The target was a DUF1064 domain-containing protein.

Target sequence: MLLTPNKSKCKIDAKTIVSKDTNSDRKHIAENINLNNVRQYQLDGDIIKYEKSCDFLVLNDDSKNAFFIELKGRNVSEAISQFEGAMLKIKSELSGYSLKFRIITSKSNTHEINGSKVIGFKKRYKTLIIKTKELKEKI

Starting minibinder sequence: NPEGMTEEELLAEMERLARILPGSPQAAHFVELARRAVEAPLSPEYREEVMEANRRRLRYMREAVEAAQ

Structure prediction before any mutation:
Amino acid sequence: MLLTPNKSKCKIDAKTIVSKDTNSDRKHIAENINLNNVRQYQLDGDIIKYEKSCDFLVLNDDSKNAFFIELKGRNVSEAISQFEGAMLKIKSELSGYSLKFRIITSKSNTHEINGSKVIGFKKRYKTLIIKTKELKEKI
Amino acid sequence: NPEGMTEEELLAEMERLARILPGSPQAAHFVELARRAVEAPLSPEYREEVMEANRRRLRYMREAVEAAQ
């Protein structure tokens, strides 16, 4: 099992969960206003090694929502591949969870978001949100 | 006091406080989370973290009761 409690980067009842790296202004902010049981994982380079993966995973274990988070400069289609790689490794541990996908980019890029890979992923997973710089949401 | 409570004792105390806080959706929600910990046994390593969170929720409810009185 890869998603063990001791690997979580946040307190189980954390009110606010920030997913960012130290070298960019891109971030995702999860608001746990109901103080549910939550977890945060750094997937790429920690939980998942030597394979394609997205940057972070945020879980609300009470609402059964899983947020796959990719902090990407411009290559939105590569973020799709990273989500698919992450799911291959961990989706069996998320049985019963609704899967939600978030891409945080450096700037708006209409060509990237209208690519066939992105459109196909949106049709399969209707929960994809692409946002520049920052996304703040209730979980 | 809360550090020595079992899952069942935490649930019972939170249920008692929720009766003092009628109509509080947060109190009802915290009781439900405590009930899940009693009804669905967790792995030992996750159990202690959930218990710590439920202790914090209990303290939250105690503060709310004091503020209402």

All structures and binding outcomes here were computed predictions, and none was measured experimentally.

In round 1, our calculations indicated that E45Y with R57A strongly disfavored complex formation. On the binder's third helix, Glu45 had rested against target Pro5, while Arg57 had hydrogen-bonded to the target's Leu35 backbone and Asn37. The variant had no reliable placement. Alanine cannot make those bonds, a plausible cause, though neither change was tested alone. The starting design remained the parent.

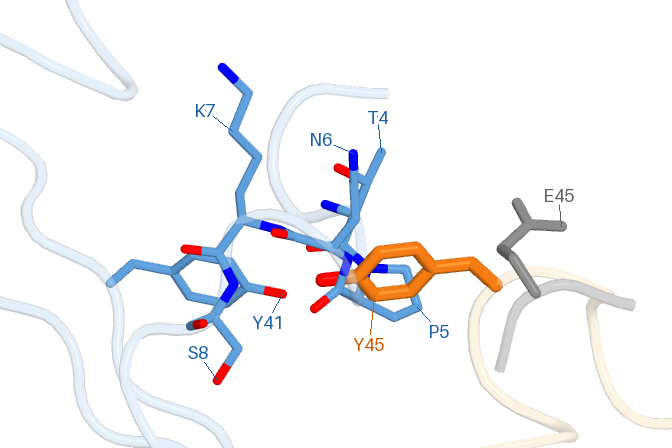
E45Y overlaid on the parent's pose, with the old side chain gray, the new one orange, and target residues including Pro5 and Asn6 blue. Dashes in these pictures mark polar contacts in a single prediction; the text counts only contacts that most of the models share.

For round 2, the prediction was that E49F with R55A greatly strengthened binding. Binder Glu49 had lain against target Ile12, whereas Phe49 met Pro5 and Asn6; binder position 55 made no lasting contact either way. Binder Glu45 gained a hydrogen bond to the target's Asn6 backbone and binder Tyr46 reached target Asp61, while binder Arg56 and Tyr60 lost their packing against target Asp13 and Leu35, respectively. An aromatic ring probably suited the nonpolar proline, although the changes were not separated. Both were carried forward.

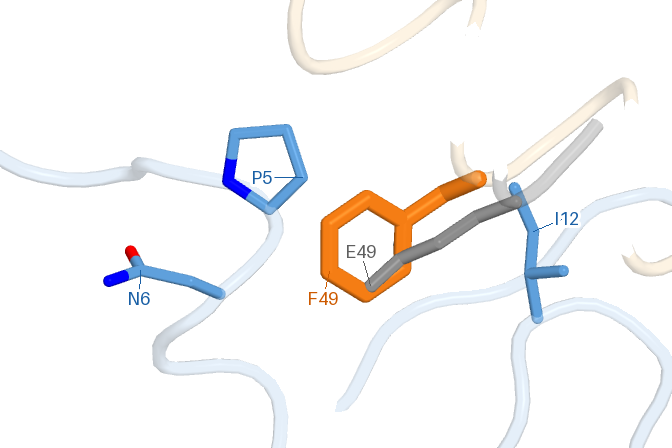
E49F beside target Pro5, Asn6 and Ile12.

It was A53L that round 3 examined: predicted binding worsened sharply. Binder Ala53, on the third helix, had sat against target Asp13, and with leucine no convincing complex emerged. The space probably had room for little more than a methyl group. The parent stayed.

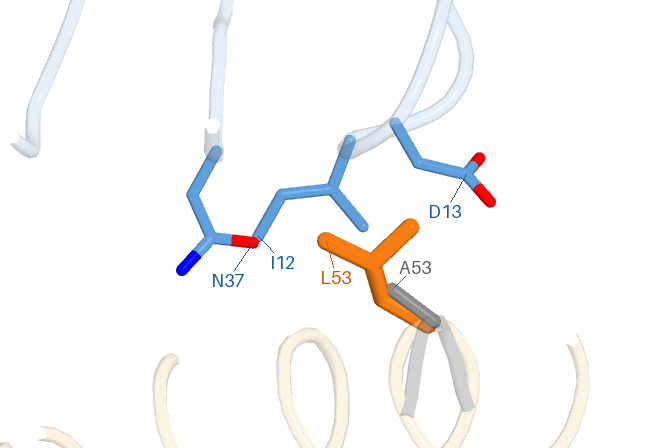
A53L overlaid on the parent's pose, near target Ile12, Asp13 and Asn37.

In round 4, calculations indicated that E48R with F49Y favored complex formation. Binder Tyr49 kept the contact with target Pro5 and exchanged Asn6 for Ile12, while binder position 48 had no steady partner before or after. A ring spanning two nonpolar side chains may have helped, but an indirect effect of Arg48 could not be excluded. This variant became the parent.

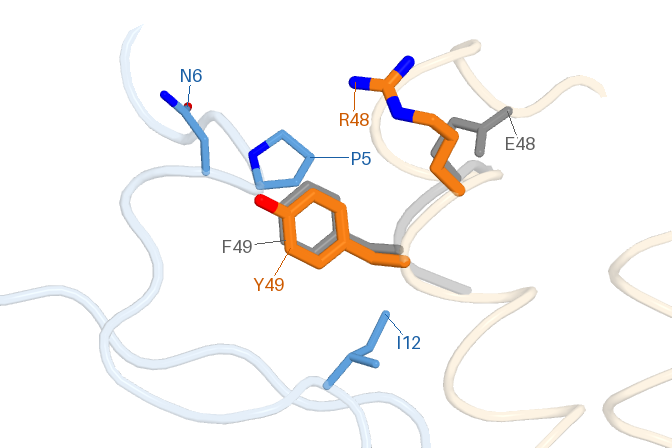
F49Y and E48R, with target Pro5, Asn6 and Ile12.

The expectation from round 5 was that H29Q with Y49K greatly weakened binding. His29, on the binder's second helix, had hydrogen-bonded to the target's Asn34 backbone and Asn36. The binder now adopted a different pose, in which its Gln29 only grazed target Ile12 and its Lys49 bonded to the target's Ile33 backbone. Losing both the histidine's bonds and the tyrosine's packing probably undid the original arrangement. Neither change was kept.

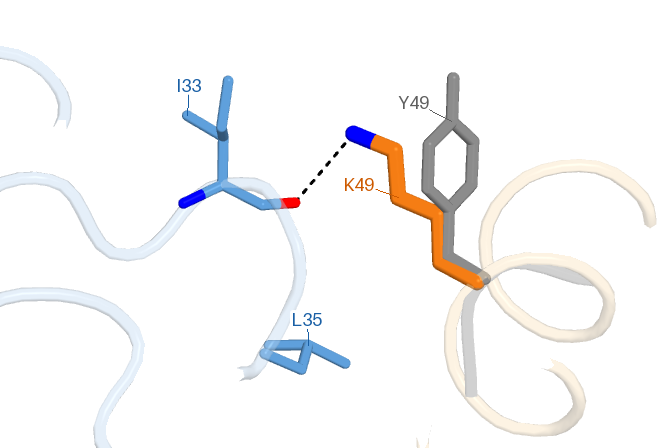
Y49K near target Ile33 and Leu35, with the parent overlaid on the new pose.

Round 6 concerned R56H with R57Y: modelled binding became far worse. Binder Arg56 had formed a salt bridge with target Asp13, next to the hydrogen bonds made by binder Arg57. The variant could not be placed with confidence. Presumably the rings could not reproduce arginine's reach and positive charge, though their separate costs were unknown. Both arginines stayed.

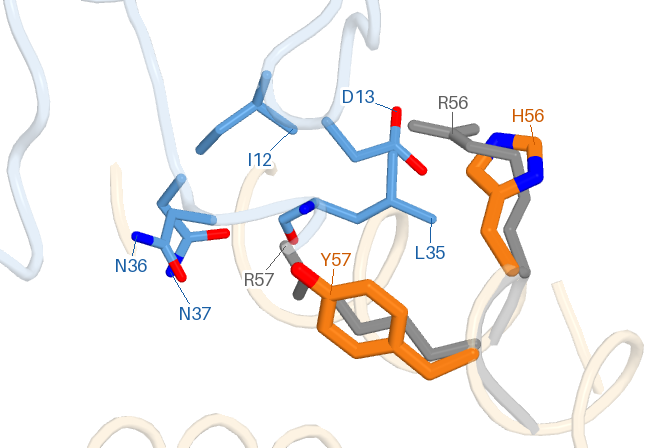
R56H and R57Y overlaid on the parent's pose, near target Asp13, Leu35 and Asn37.

Our round 7 calculations indicated that E45H with Y46Q strongly disfavored the complex. Binder Tyr46 had nestled against target Pro5, Ile12 and Asp61 and hydrogen-bonded to that aspartate, while binder Glu45 had held the target's Asn6 backbone. No dependable pose remained. Loss of the well-connected ring was a likely contributor, and the pair was dropped.

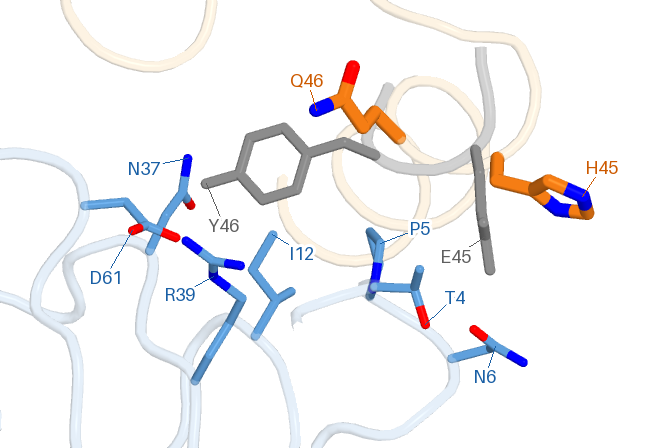
E45H and Y46Q, with target Pro5, Asn6, Ile12 and Asp61.

For round 8, the prediction was that Y46W weakened binding. Binder Trp46 still met target Pro5 and Ile12 and added Arg39, but lost Asp61 altogether; binder Tyr49 also left Ile12. This suggested that tyrosine's size and its hydroxyl bond to the carboxylate mattered more than extra aromatic surface. Tyr46 was retained.

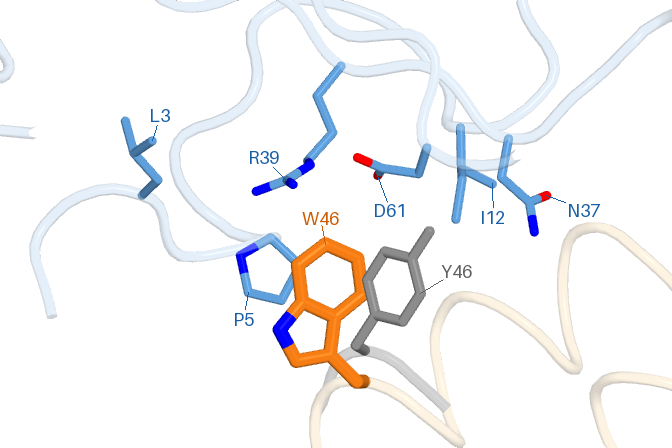
Y46W among target Pro5, Ile12, Arg39 and Asp61.

It was F30W that round 9 tested: computed binding fell steeply. Phe30, on the binder's second helix, had leaned on target Leu35. Tryptophan kept that contact and bonded to the leucine's backbone, and binder Gln26 reached the same residue. However, the binder lost its Arg36 salt bridge to target Asp62, its Glu45 bond to target Asn6 and its Tyr46 contact with target Ile12. The larger ring may have shifted the binder at the expense of distant contacts. The parent stood.

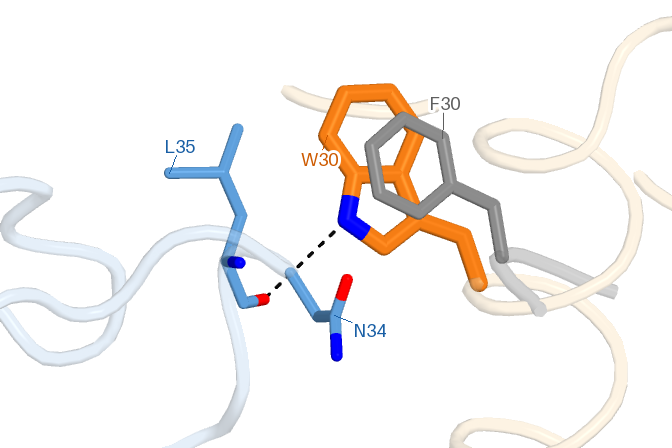
F30W beside target Asn34 and Leu35.

In round 10, calculations indicated that Y60R favored complex formation. Binder Tyr60 had no persistent contact in the parent, whereas Arg60 reached from the third helix to target Leu35. Its long, flexible side chain probably supplied useful packing, enough to offset sitting near the similarly charged target Lys15. The change was carried forward into a new parent.

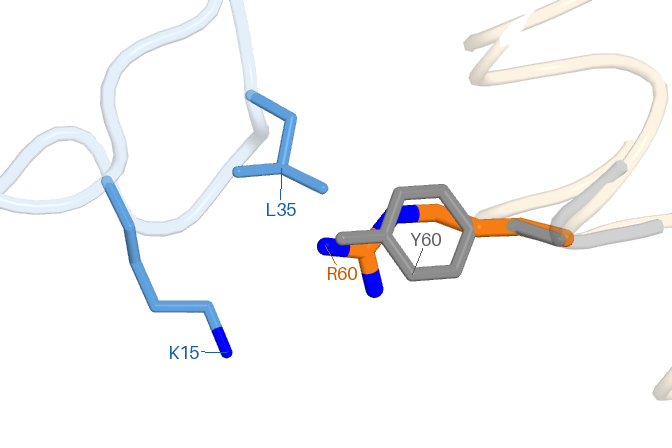
Y60R with target Lys15 and Leu35.

The expectation from round 11 was that L33A with Y46K severely weakened binding. Binder Leu33 had rested on target Asp62, and binder Tyr46 on target Pro5, Ile12 and Asp61. No trustworthy pose was found. Both changes removed packing surface, so either could have been responsible, and both were discarded.

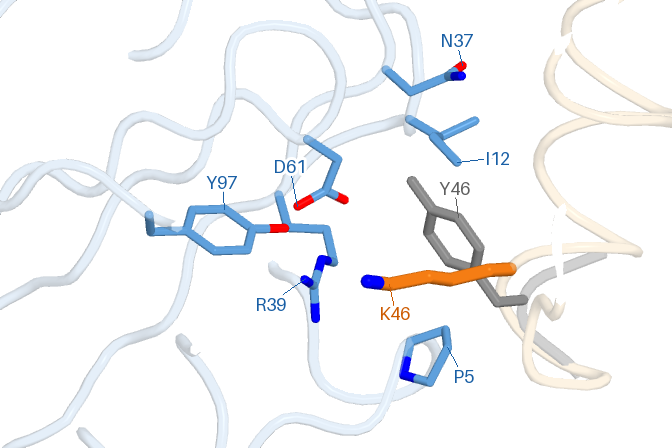
Y46K overlaid on the parent's pose, near target Pro5, Ile12, Arg39 and Asp61.

Round 12 concerned F30L with R60Y: predicted binding worsened. Binder Leu30 only brushed target Leu35, and binder Tyr60 lost the arginine's hold on it. Binder Gln26 and Leu33 picked up target Leu35 and Asn36, respectively, while binder Tyr49 left target Ile12. Because R60Y reversed an earlier gain, the cost of F30L itself was unclear. The parent was unchanged.

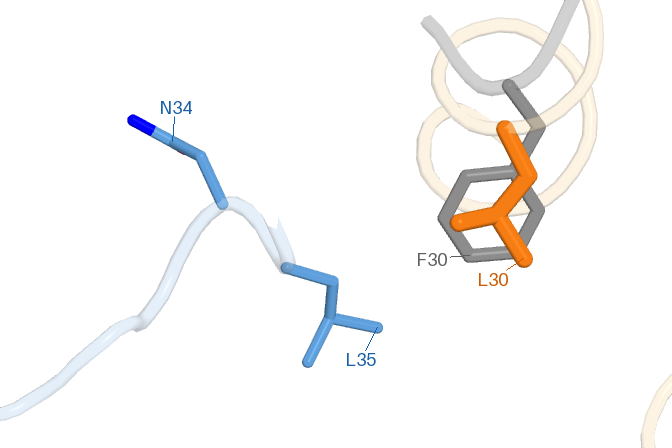
F30L beside target Asn34 and Leu35.

Our round 13 calculations indicated that A53M strongly disfavored complex formation. In place of the alanine's contact with target Asp13, there was no well-defined complex. Even a flexible side chain seemed too large here, echoing the leucine result. Binder Ala53 stayed.

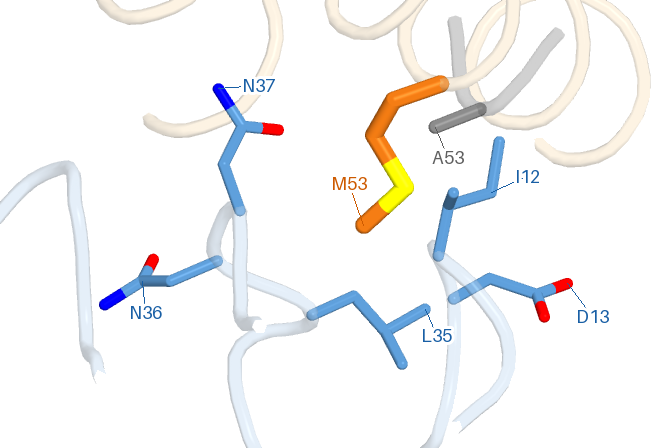
A53M with target Ile12, Asp13, Leu35 and Asn37.

For round 14, the prediction was that F30Q greatly weakened binding. Binder Gln30 traded packing against target Leu35 for a hydrogen bond to the target's Asn34 backbone. Binder Arg60 also left Leu35, forming a salt bridge with target Asp13, and binder Tyr49 lost target Ile12. The new polar contacts apparently could not repay the lost nonpolar ones, and the change was dropped.

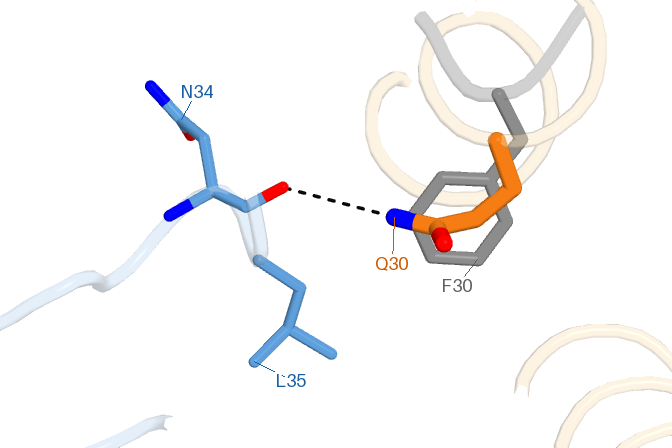
F30Q beside target Asn34 and Leu35.

It was A53I with R57E that round 15 examined: modelled binding deteriorated badly. No credible pose remained. Isoleucine probably crowded target Asp13, while glutamate could not donate the arginine's hydrogen bonds to target Leu35 and Asn37. Since enlarging binder position 53 had been damaging by itself, little could be learned about R57E. Neither was kept.

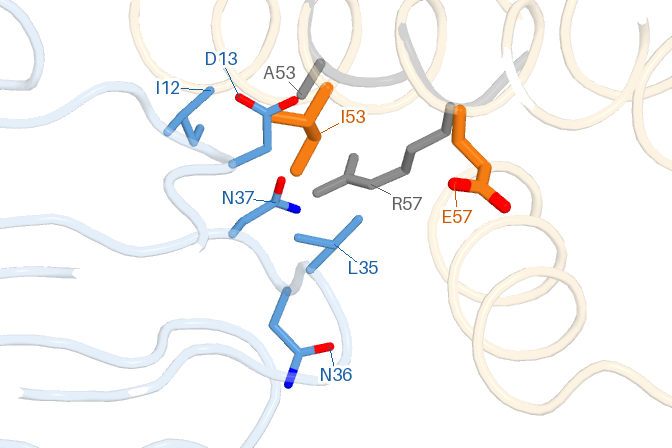
A53I and R57E overlaid on the parent's pose, near target Asp13, Leu35 and Asn37.

In round 16, calculations indicated that R36N was roughly neutral toward complex formation. Binder Arg36 had formed a salt bridge with target Asp62, and the asparagine found no steady partner. Binder His29 also lost its bond to the target's Asn34 backbone, and binder Tyr49 lost a contact with target Asn6. The bridge therefore seemed to contribute little overall. With no gain, the parent stayed.

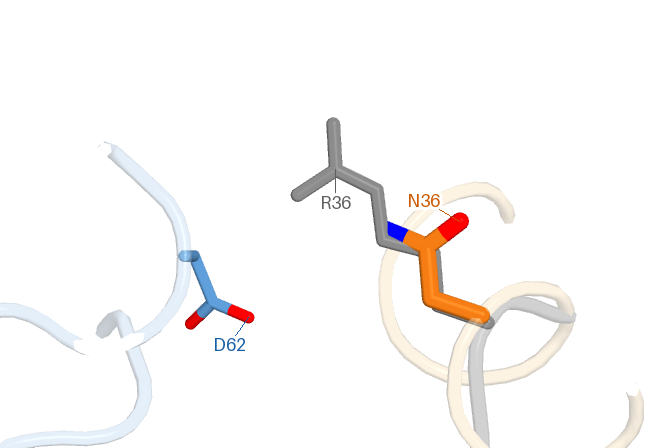
R36N with target Asp62.

The expectation from round 17 was that R36S with E45R weakened binding greatly. Binder Ser36 lost the bridge to target Asp62, and binder Arg45 still touched target Pro5 but no longer bonded to the Asn6 backbone. Round 16 made E45R the likelier cause, perhaps because arginine's side chain cannot accept a hydrogen bond, but serine was not tested alone. Both changes were discarded.

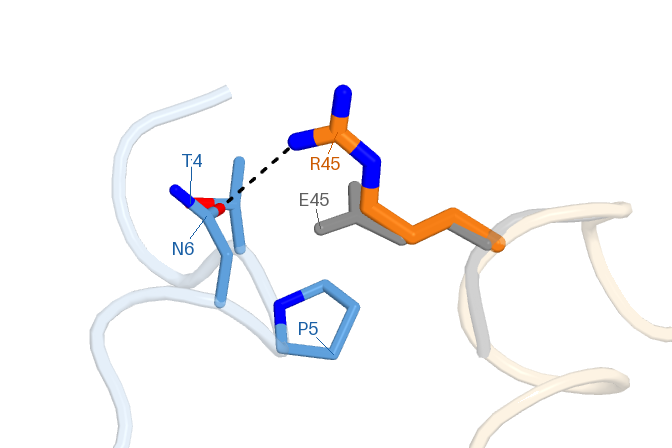
E45R beside target Thr4, Pro5 and Asn6.

Round 18 concerned A53V with R60Q: predicted binding was far poorer. Binder Ala53 and Arg60 had contacted target Asp13 and Leu35, respectively, and the variant had no reliable placement. Even valine may have been too bulky, although losing the arginine could also have contributed. The parent was retained.

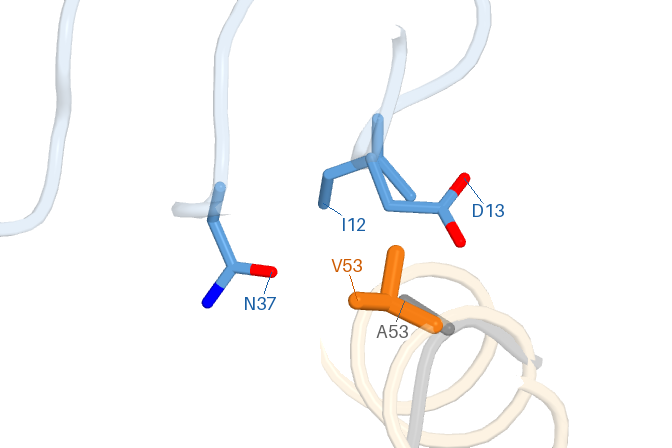
A53V overlaid on the parent's pose, near target Ile12, Asp13 and Asn37.

The best design was the parent from round 10, carrying E48R, E49Y, R55A and Y60R. It had a confidently modelled interface and was predicted to bind far better than the start.

Final sequence: NPEGMTEEELLAEMERLARILPGSPQAAHFVELARRAVEAPLSPEYRRYVMEANARRLRRMREAVEAAQ

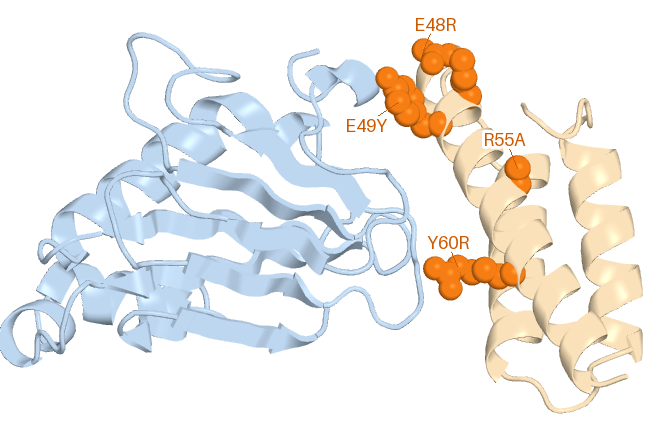
The whole final complex, with the target pale blue, the binder pale orange and side chains that differ from the start as orange spheres.

Overall, the predictions favored aromatic side chains at binder positions 46 and 49 against target Pro5 and Ile12, with tyrosine at 46 also bonding to target Asp61. Around target Leu35 they favored binder Phe30 and Arg60, and against target Asp13 a small alanine at binder position 53. They also supported keeping the binder's polar contacts: His29 to target Asn34 and Asn36, Glu45 to the target's Asn6 backbone, Arg56 to target Asp13, and Arg57 to target Leu35 and Asn37. Those binder residues, like Leu33, were changed only in pairs, so their individual importance was less certain. The salt bridge from binder Arg36 appeared dispensable. The clearest things to avoid in the binder were added bulk at 53, tryptophan at 30 or 46, and a polar side chain in place of the ring at 30.